# Side-chain changes in a minibinder against an archaeal DUF126 protein

The target was a DUF126 domain-containing protein from Archaea.

Target sequence: MTKRIEGRVIVSWEEPLTGRVIKYTKKVSFLGDIDPSTGKAIRTLDKKQRKIANKILFFPGSKGSTVGSAVLYGLAKRGKAPKLIVTPKPDLVTMGGTIFGEIPTLKISTDSFELVDDGEQARAYVKGNKGIIEVGG

Starting binder: SEELLRELKAALTHLVSVIKRNYVVKNKRDLRLLEEVIKNSKSAEELIERVYELKRRSKDKPFRKLFHFIADYIEEQIENA

Modelled complex:
Amino acid sequence: MTKRIEGRVIVSWEEPLTGRVIKYTKKVSFLGDIDPSTGKAIRTLDKKQRKIANKILFFPGSKGSTVGSAVLYGLAKRGKAPKLIVTPKPDLVTMGGTIFGEIPTLKISTDSFELVDDGEQARAYVKGNKGIIEVGG
Amino acid sequence: SEELLRELKAALTHLVSVIKRNYVVKNKRDLRLLEEVIKNSKSAEELIERVYELKRRSKDKPFRKLFHFIADYIEEQIENA
């Protein structure tokens, strides 16, 4: 079954995005959980130690730190950021990193976050000030 | 109201510090204007109104997005106060 969720755009994008979902259920520390040069997640966050580059990344919230925000910015400048960031709880400092890093970013509801499963294929597009994510197939 | 304003100013001042220290920002003018708005606003309501003004007049794409997000953040904090 295809699931459709929508949210409010924080950082818009032009062409539809497609990608594999990485969904974390614990808060992410971009400082401590993500390798700043490769974008690889540590085992305690992600048993598969996947790289977040070019993925559609869902997380429930982040530990908004100065250094974590800079990690996201740096990954973006090296072409290793997520293709799209999706969260119900965008914090001020982390979103500064996505805005200046020009990483597509969407705020969704907690209910919508619960509907998405890790590893699914998704397609995301912008309609006005809303972002639409079609998950699964 | 006074507690909310202090908390908002602290959070936004921290955000400005992060931007200054960690990102390559060519548009120093919009950043300076934001700092002035944070410093000089006398209420949360004035703060959000002046941030909307910054958004409307800015021609810098990242700063327009930043001001839009900041305004939404402030509005949410006011509603939850």
């Amino acid at each position: 079954m295809t699931k459709r969720i929508e949210g409010r755009v924080i950082v818009s994008w032009e062409e539809p995005l497609t990608g594999r979902v990485i969904k974390y259920t614990k808060k992410v520390s971009f400082l401590g959980d993500i390798d700043p040069s490769t974008g690889k997640a540590i085992r305690t966050l992600d048993k598969k130690q996947r790289k977040i580059a070019n993925k559609i990344l869902f997380f429930p919230g982040s530990k908004g730190s100065t250094v974590g925000s800079a990690v996201l910015y740096g990954l973006a400048k090296r072409g290793k950021a997520p293709k799209l960031i999706v969260t119900p709880k965008p914090d001020l400092v982390t979103m500064g990193g996505t805005i200046f890093g020009e990483i597509p970013t969407l705020k969704i509801s907690t209910d919508s976050f619960e509907l998405v499963d890790d590893g699914e294929q998704a397609r995301a597009y912008v309609k006005g000030n809303k972002g639409i994510i079609e998950v699964g197939g | 109201s006074e507690e909310l304003l202090r908390e908002l100013k602290a959070a936004l001042t921290h955000l400005v510090s992060v931007i200054k220290r960690n990102y390559v920002v060519k548009n120093k003018r919009d950043l300076r204007l934001l700092e002035e708005v944070i410093k000089n606003s006398k209420s949360a309501e004035e703060l959000i109104e002046r941030v909307y003004e910054l958004k409307r007049r800015s021609k810098d794409k990242p700063f327009r997005k930043l001001f839009h997000f900041i305004a939404d953040y402030i509005e949410e904090q006011i509603e939850n106060a």

All structures were modeled, and every effect on binding is a prediction rather than a measurement.

## Y73->L

The predicted effect of Y73->L on binding, judged against the starting baseline, was a reduction. Both side chains, in the binder's helix 4, rested against target L92. The smaller leucine may have covered it less fully than the aromatic ring.

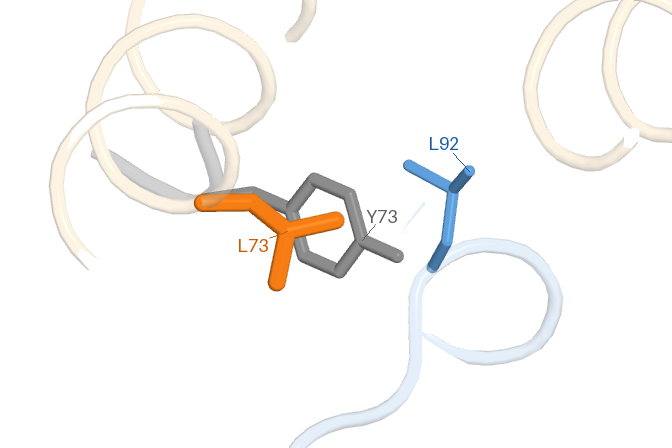
Y73->L beside target L92, with the old side chain gray, the new one orange and target residues blue. Here and below, any dashes link polar atoms that lie close in one sampled model; the discussion ignores those that don't recur across predictions.

## Y23->R

With Y23->R, the complex was predicted to form less readily. The binder's loop tyrosine had lain against target Y73, G96, G97 and F100, hydrogen-bonding to S69 and the G97 backbone. Arginine held no steady contact, probably because its charge suited this largely nonpolar patch poorly.

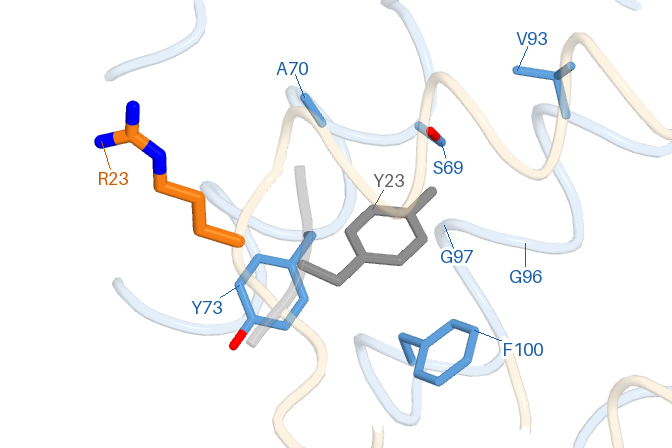
Y23->R with target S69, Y73, G96, G97 and F100.

## I19->R + F63->Y

Carrying I19->R + F63->Y, the modeled complex appeared less stable than the baseline. Binder positions 19 (helix 1) and 63 (helix 4) touched target F100 before and after. Both changes brought polar groups near that ring, but this mutant could not separate their effects.

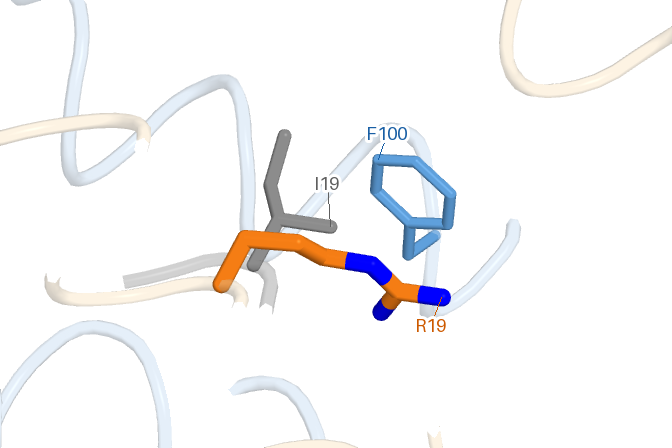
I19->R beside target F100.

## N22->D

N22->D neither helped nor hurt predicted binding. Aspartate, similar in shape to asparagine, preserved the contact between the binder's helix 1 and target A70, and its charge was apparently tolerated.

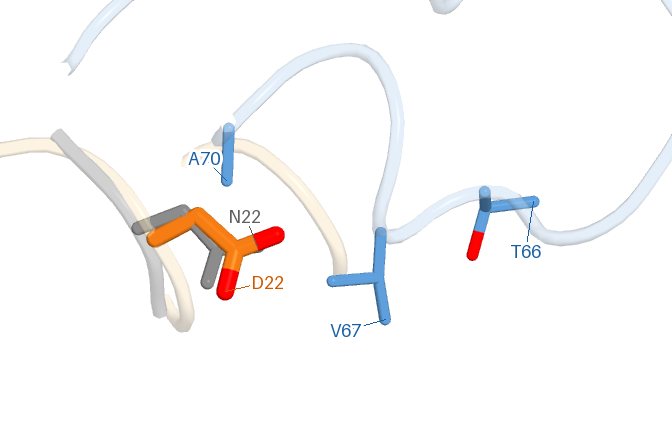
N22->D with target T66, V67 and A70.

## Y23->S

Y23->S produced much looser predicted binding, and the mutant could not be placed reliably on the target. Serine was probably too short and polar to replace the binder tyrosine's contacts with target Y73 and F100.

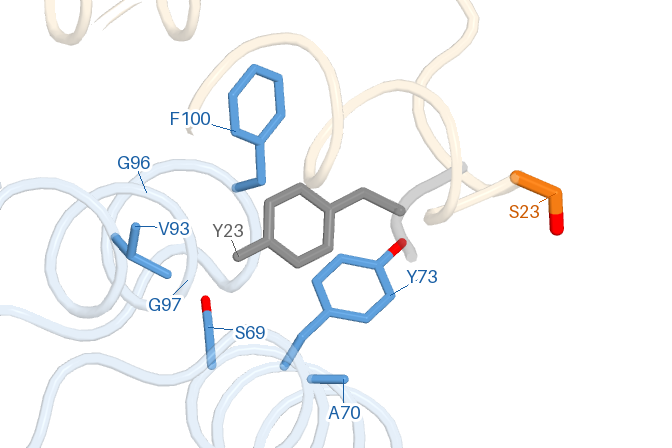
Y23->S, laid onto the baseline's pose, with target S69, Y73, G97 and F100.

## L12->H

L12->H seemed not to matter for predicted binding. In the binder's helix 1, leucine had only grazed target L92, whereas histidine settled against it. Neither this contact nor a new hydrogen bond from binder H14 to target T66 brought a clear benefit.

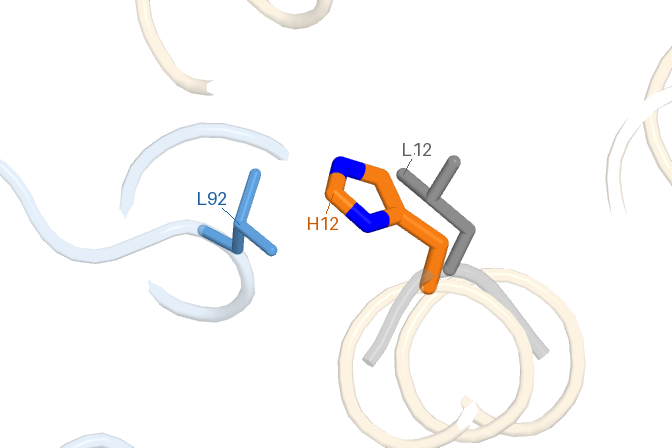
L12->H beside target L92.

## Y23->L

For Y23->L, the computed effect on binding was an improvement, and this mutant became the baseline. Leucine gave up tyrosine's hydrogen bonds and glycine contacts but kept its hold on target Y73 and F100, while binder V24 gained side-chain contact with target Y73. Together with the arginine and serine results, this suggested that a good nonpolar fit mattered more here than hydrogen bonding.

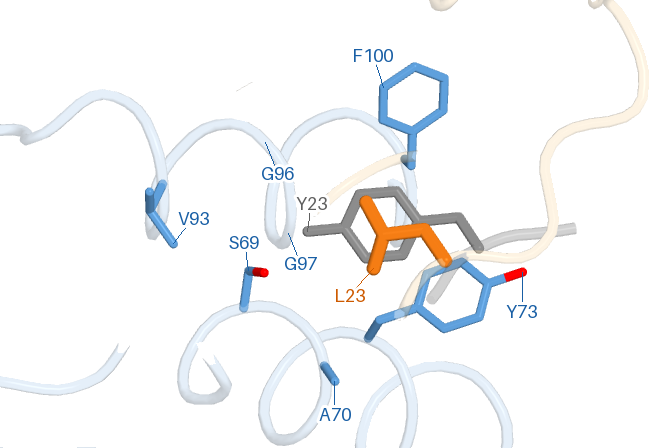
Y23->L with target S69, Y73, G96, G97 and F100.

## F63->I

With F63->I, the complex was expected to form less readily. Isoleucine still reached target F100, although binder F69 lost contact with target D91. A branched aliphatic side chain may have matched F100 less well than a flat ring did.

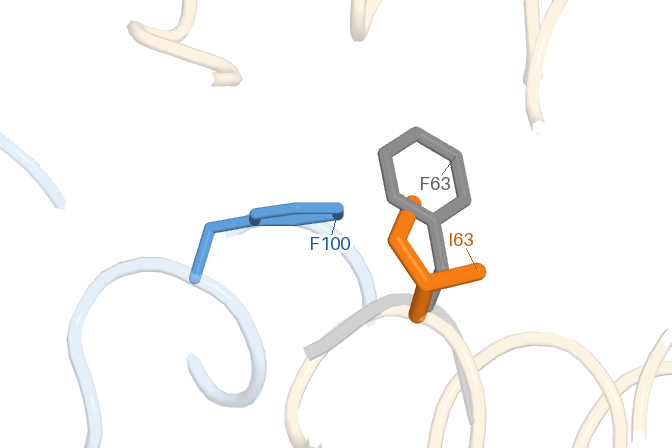
F63->I beside target F100.

## F63->Y

Carrying F63->Y alone, the modeled complex appeared as stable as the baseline. Tyrosine retained an aromatic ring against target F100. This pointed to I19->R as the likelier liability in the earlier double mutant, although the baseline had since changed.

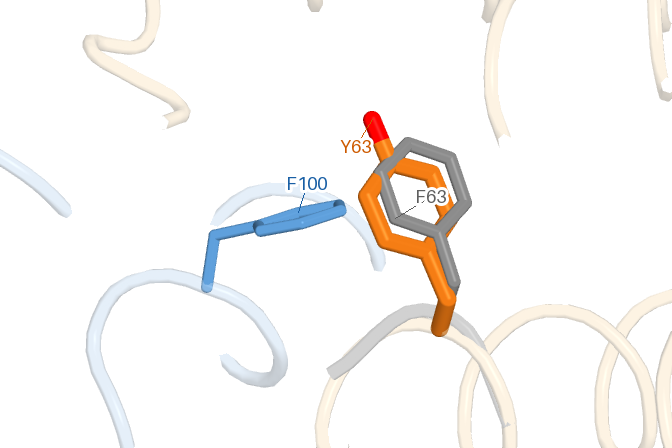
F63->Y beside target F100.

## L66->V

L66->V hurt predicted binding severely, leaving no trustworthy model of the complex. Leucine had extended from the binder's helix 4 to target I99 and F100. Valine is shorter and less favorable in helices, so lost reach or a weakened helix could have been responsible.

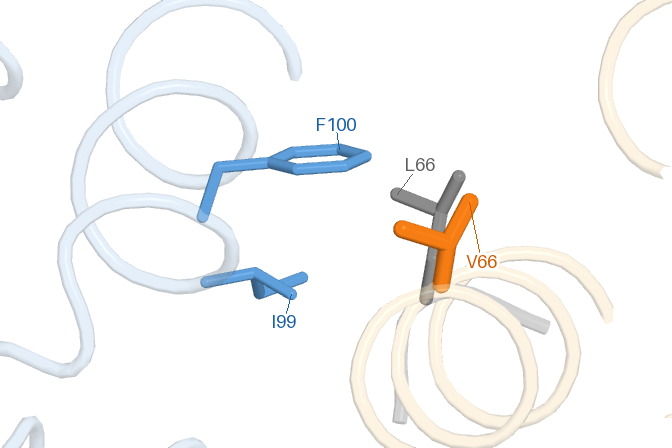
L66->V with target I99 and F100.

## K65->N

K65->N produced much tighter predicted binding and was carried forward. Lysine in the binder's helix 4 had only brushed target V11 and I99, whereas asparagine nestled against I99. Binder F69 also gained contact with I99, P62 reached target E102, and N22 hydrogen-bonded to the target's T66 backbone, while contacts from binder L12, H14 and N22 lapsed. Removing a long, charged side chain may have let the helix sit better against this nonpolar surface.

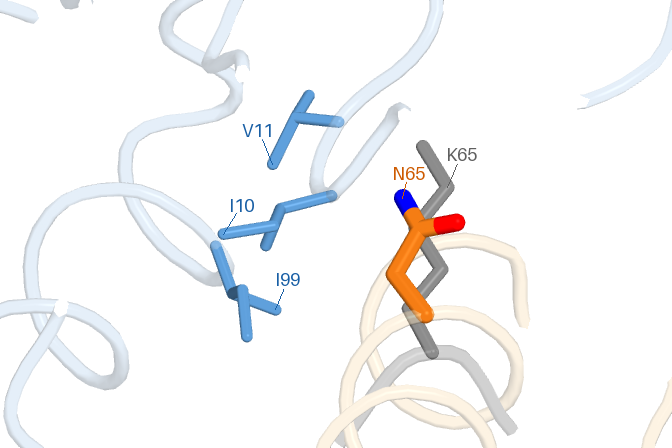
K65->N with target I10, V11 and I99.

## F69->A

F69->A seemed to hurt predicted binding. The phenylalanine in the binder's helix 4 had spanned target I10, P90, L92, M95 and I99. Alanine only skimmed L92 and I99, presumably leaving that hydrophobic site underfilled.

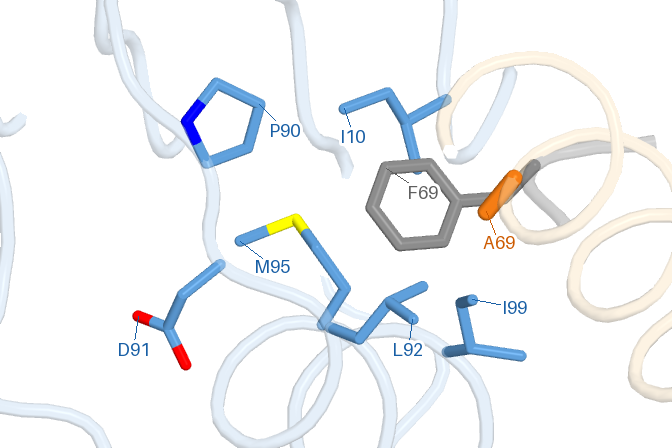
F69->A with target I10, P90, L92, M95 and I99.

## D72->E

The predicted effect of D72->E on binding was neutral. Either acid in the binder's helix 4 formed a salt bridge with target R8, suggesting that the pairing tolerated some variation in length.

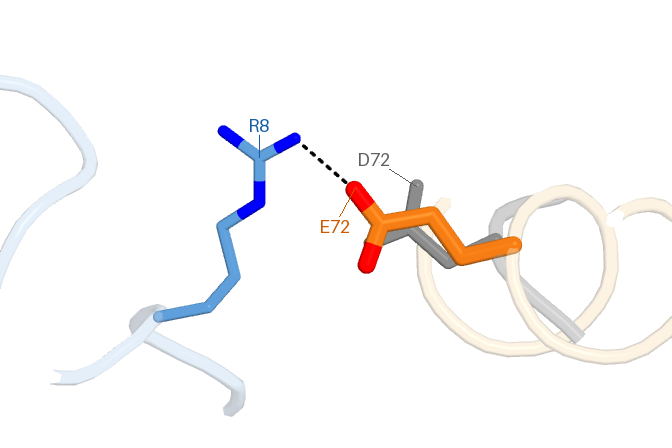
D72->E beside target R8.

## K61->R + P62->V

With K61->R + P62->V, the complex was predicted to form more readily, and both changes to the binder's helix 4 entered the baseline. Lysine had made only glancing contact with target S12, whereas arginine formed a salt bridge with target E102. Valine kept proline's contacts with target F100 and E102 and added I99. Either change could have supplied the gain, which came despite binder N65 leaving I99 and V24 losing its backbone hydrogen bond to target Y73.

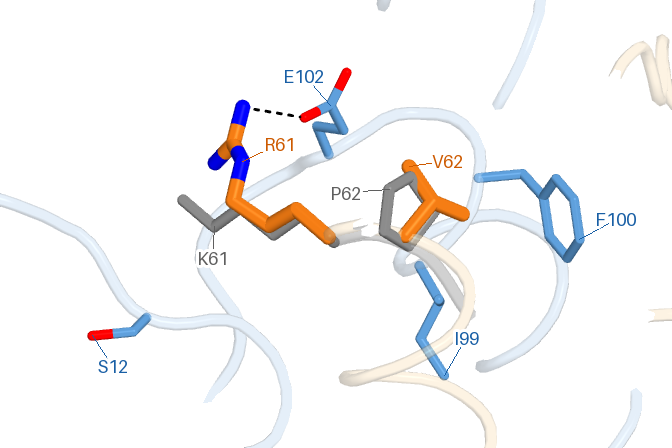
K61->R + P62->V with target S12, I99, F100 and E102.

## V62->F

Carrying V62->F, the modeled complex appeared far less stable than the baseline. Phenylalanine still touched target F100 and E102 but lost I99, and binder D72 lay less closely against target R8. The ring was probably too bulky for the space valine had occupied.

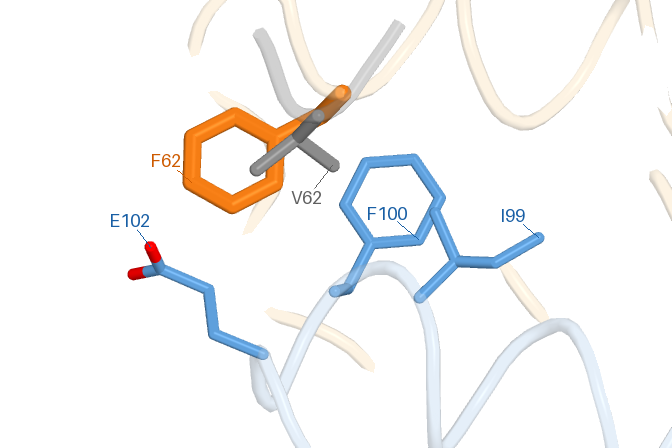
V62->F with target I99, F100 and E102.

## F63->R

F63->R hurt predicted binding greatly. Arginine scarcely reached target F100, and binder R61 switched its salt bridge from target E102 to E14. With tyrosine tolerated and isoleucine unfavorable, binder position 63 appeared to prefer an aromatic ring.

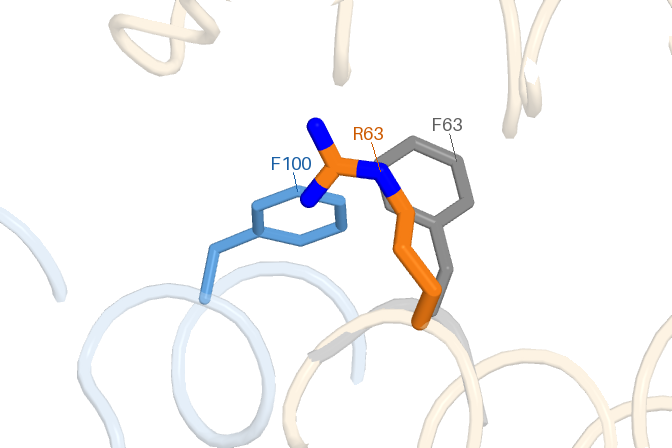
F63->R beside target F100.

## V62->F + E76->Q

V62->F + E76->Q produced much looser predicted binding. Phenylalanine again lost target I99, while glutamine in the binder's helix 4 replaced the salt bridge to target K107 with a hydrogen bond. V62->F alone had caused a large decline, so the role of E76->Q remained unclear.

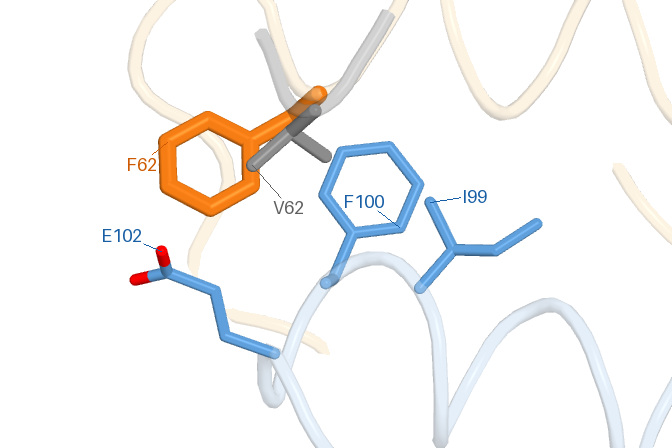
V62->F with target I99, F100 and E102.

## V62->I + E76->T

V62->I + E76->T seemed not to matter for predicted binding. Isoleucine preserved valine's contacts with target I99, F100 and E102. Threonine gave up the salt bridge to target K107, while binder N22 gained a hydrogen bond to target S69. The bridge may have been dispensable, although the two changes could have offset each other.

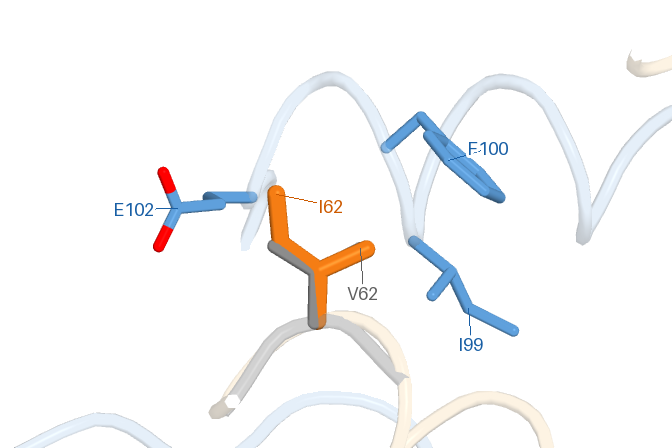
V62->I with target I99, F100 and E102.

## A11->I

The computed effect of A11->I on binding was a reduction. Alanine in the binder's helix 1 had hardly met target L92, whereas isoleucine made full contact. The contacts did not explain the decline.

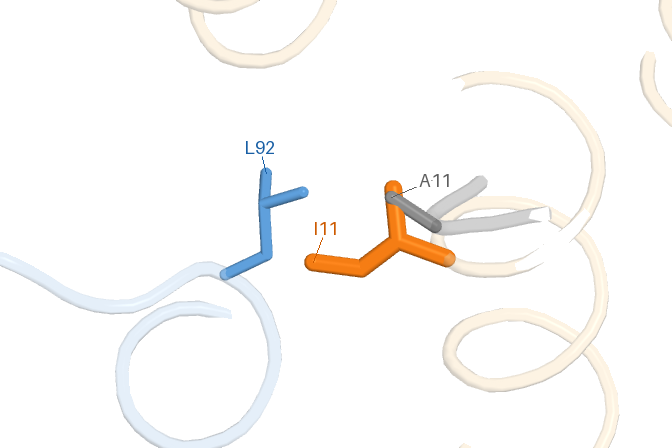
A11->I beside target L92.

## The resulting design and the target's preferences

The best design carried Y23->L + K61->R + P62->V + K65->N. It had a confidently modeled interface and was predicted to bind far better than the starting binder.

Final binder: SEELLRELKAALTHLVSVIKRNLVVKNKRDLRLLEEVIKNSKSAEELIERVYELKRRSKDRVFRNLFHFIADYIEEQIENA

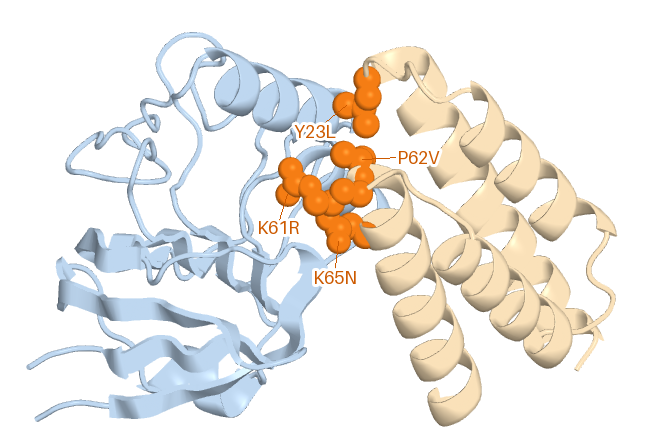
The whole final complex, with the target pale blue, the binder pale orange and the side chains differing from the start shown as orange spheres.

The predictions favored close nonpolar coverage of target Y73, L92, I99 and F100. On the binder, that meant leucine at 23 and 66, phenylalanine or tyrosine at 63, phenylalanine at 69 and tyrosine at 73. Position 62 accommodated valine or isoleucine, and asparagine was strongly preferred to lysine at 65. Binder L15 and V18 contacted target L92 and V93, respectively, but were never varied.

Salt bridges accompanied this nonpolar center. Binder R61 paired with target E102, though its separate contribution was unknown, and either acid at binder position 72 paired with target R8. The bridge from binder E76 to target K107 was possibly optional.

The predictions disfavored arginine at binder positions 23 and 63, and probably at 19. They also disfavored serine at 23, smaller side chains at 63, 66, 69 and 73, and the added bulk of phenylalanine at 62 or isoleucine at 11. Side chains of suitable size and shape appeared to matter more than additional contacts or hydrogen bonds.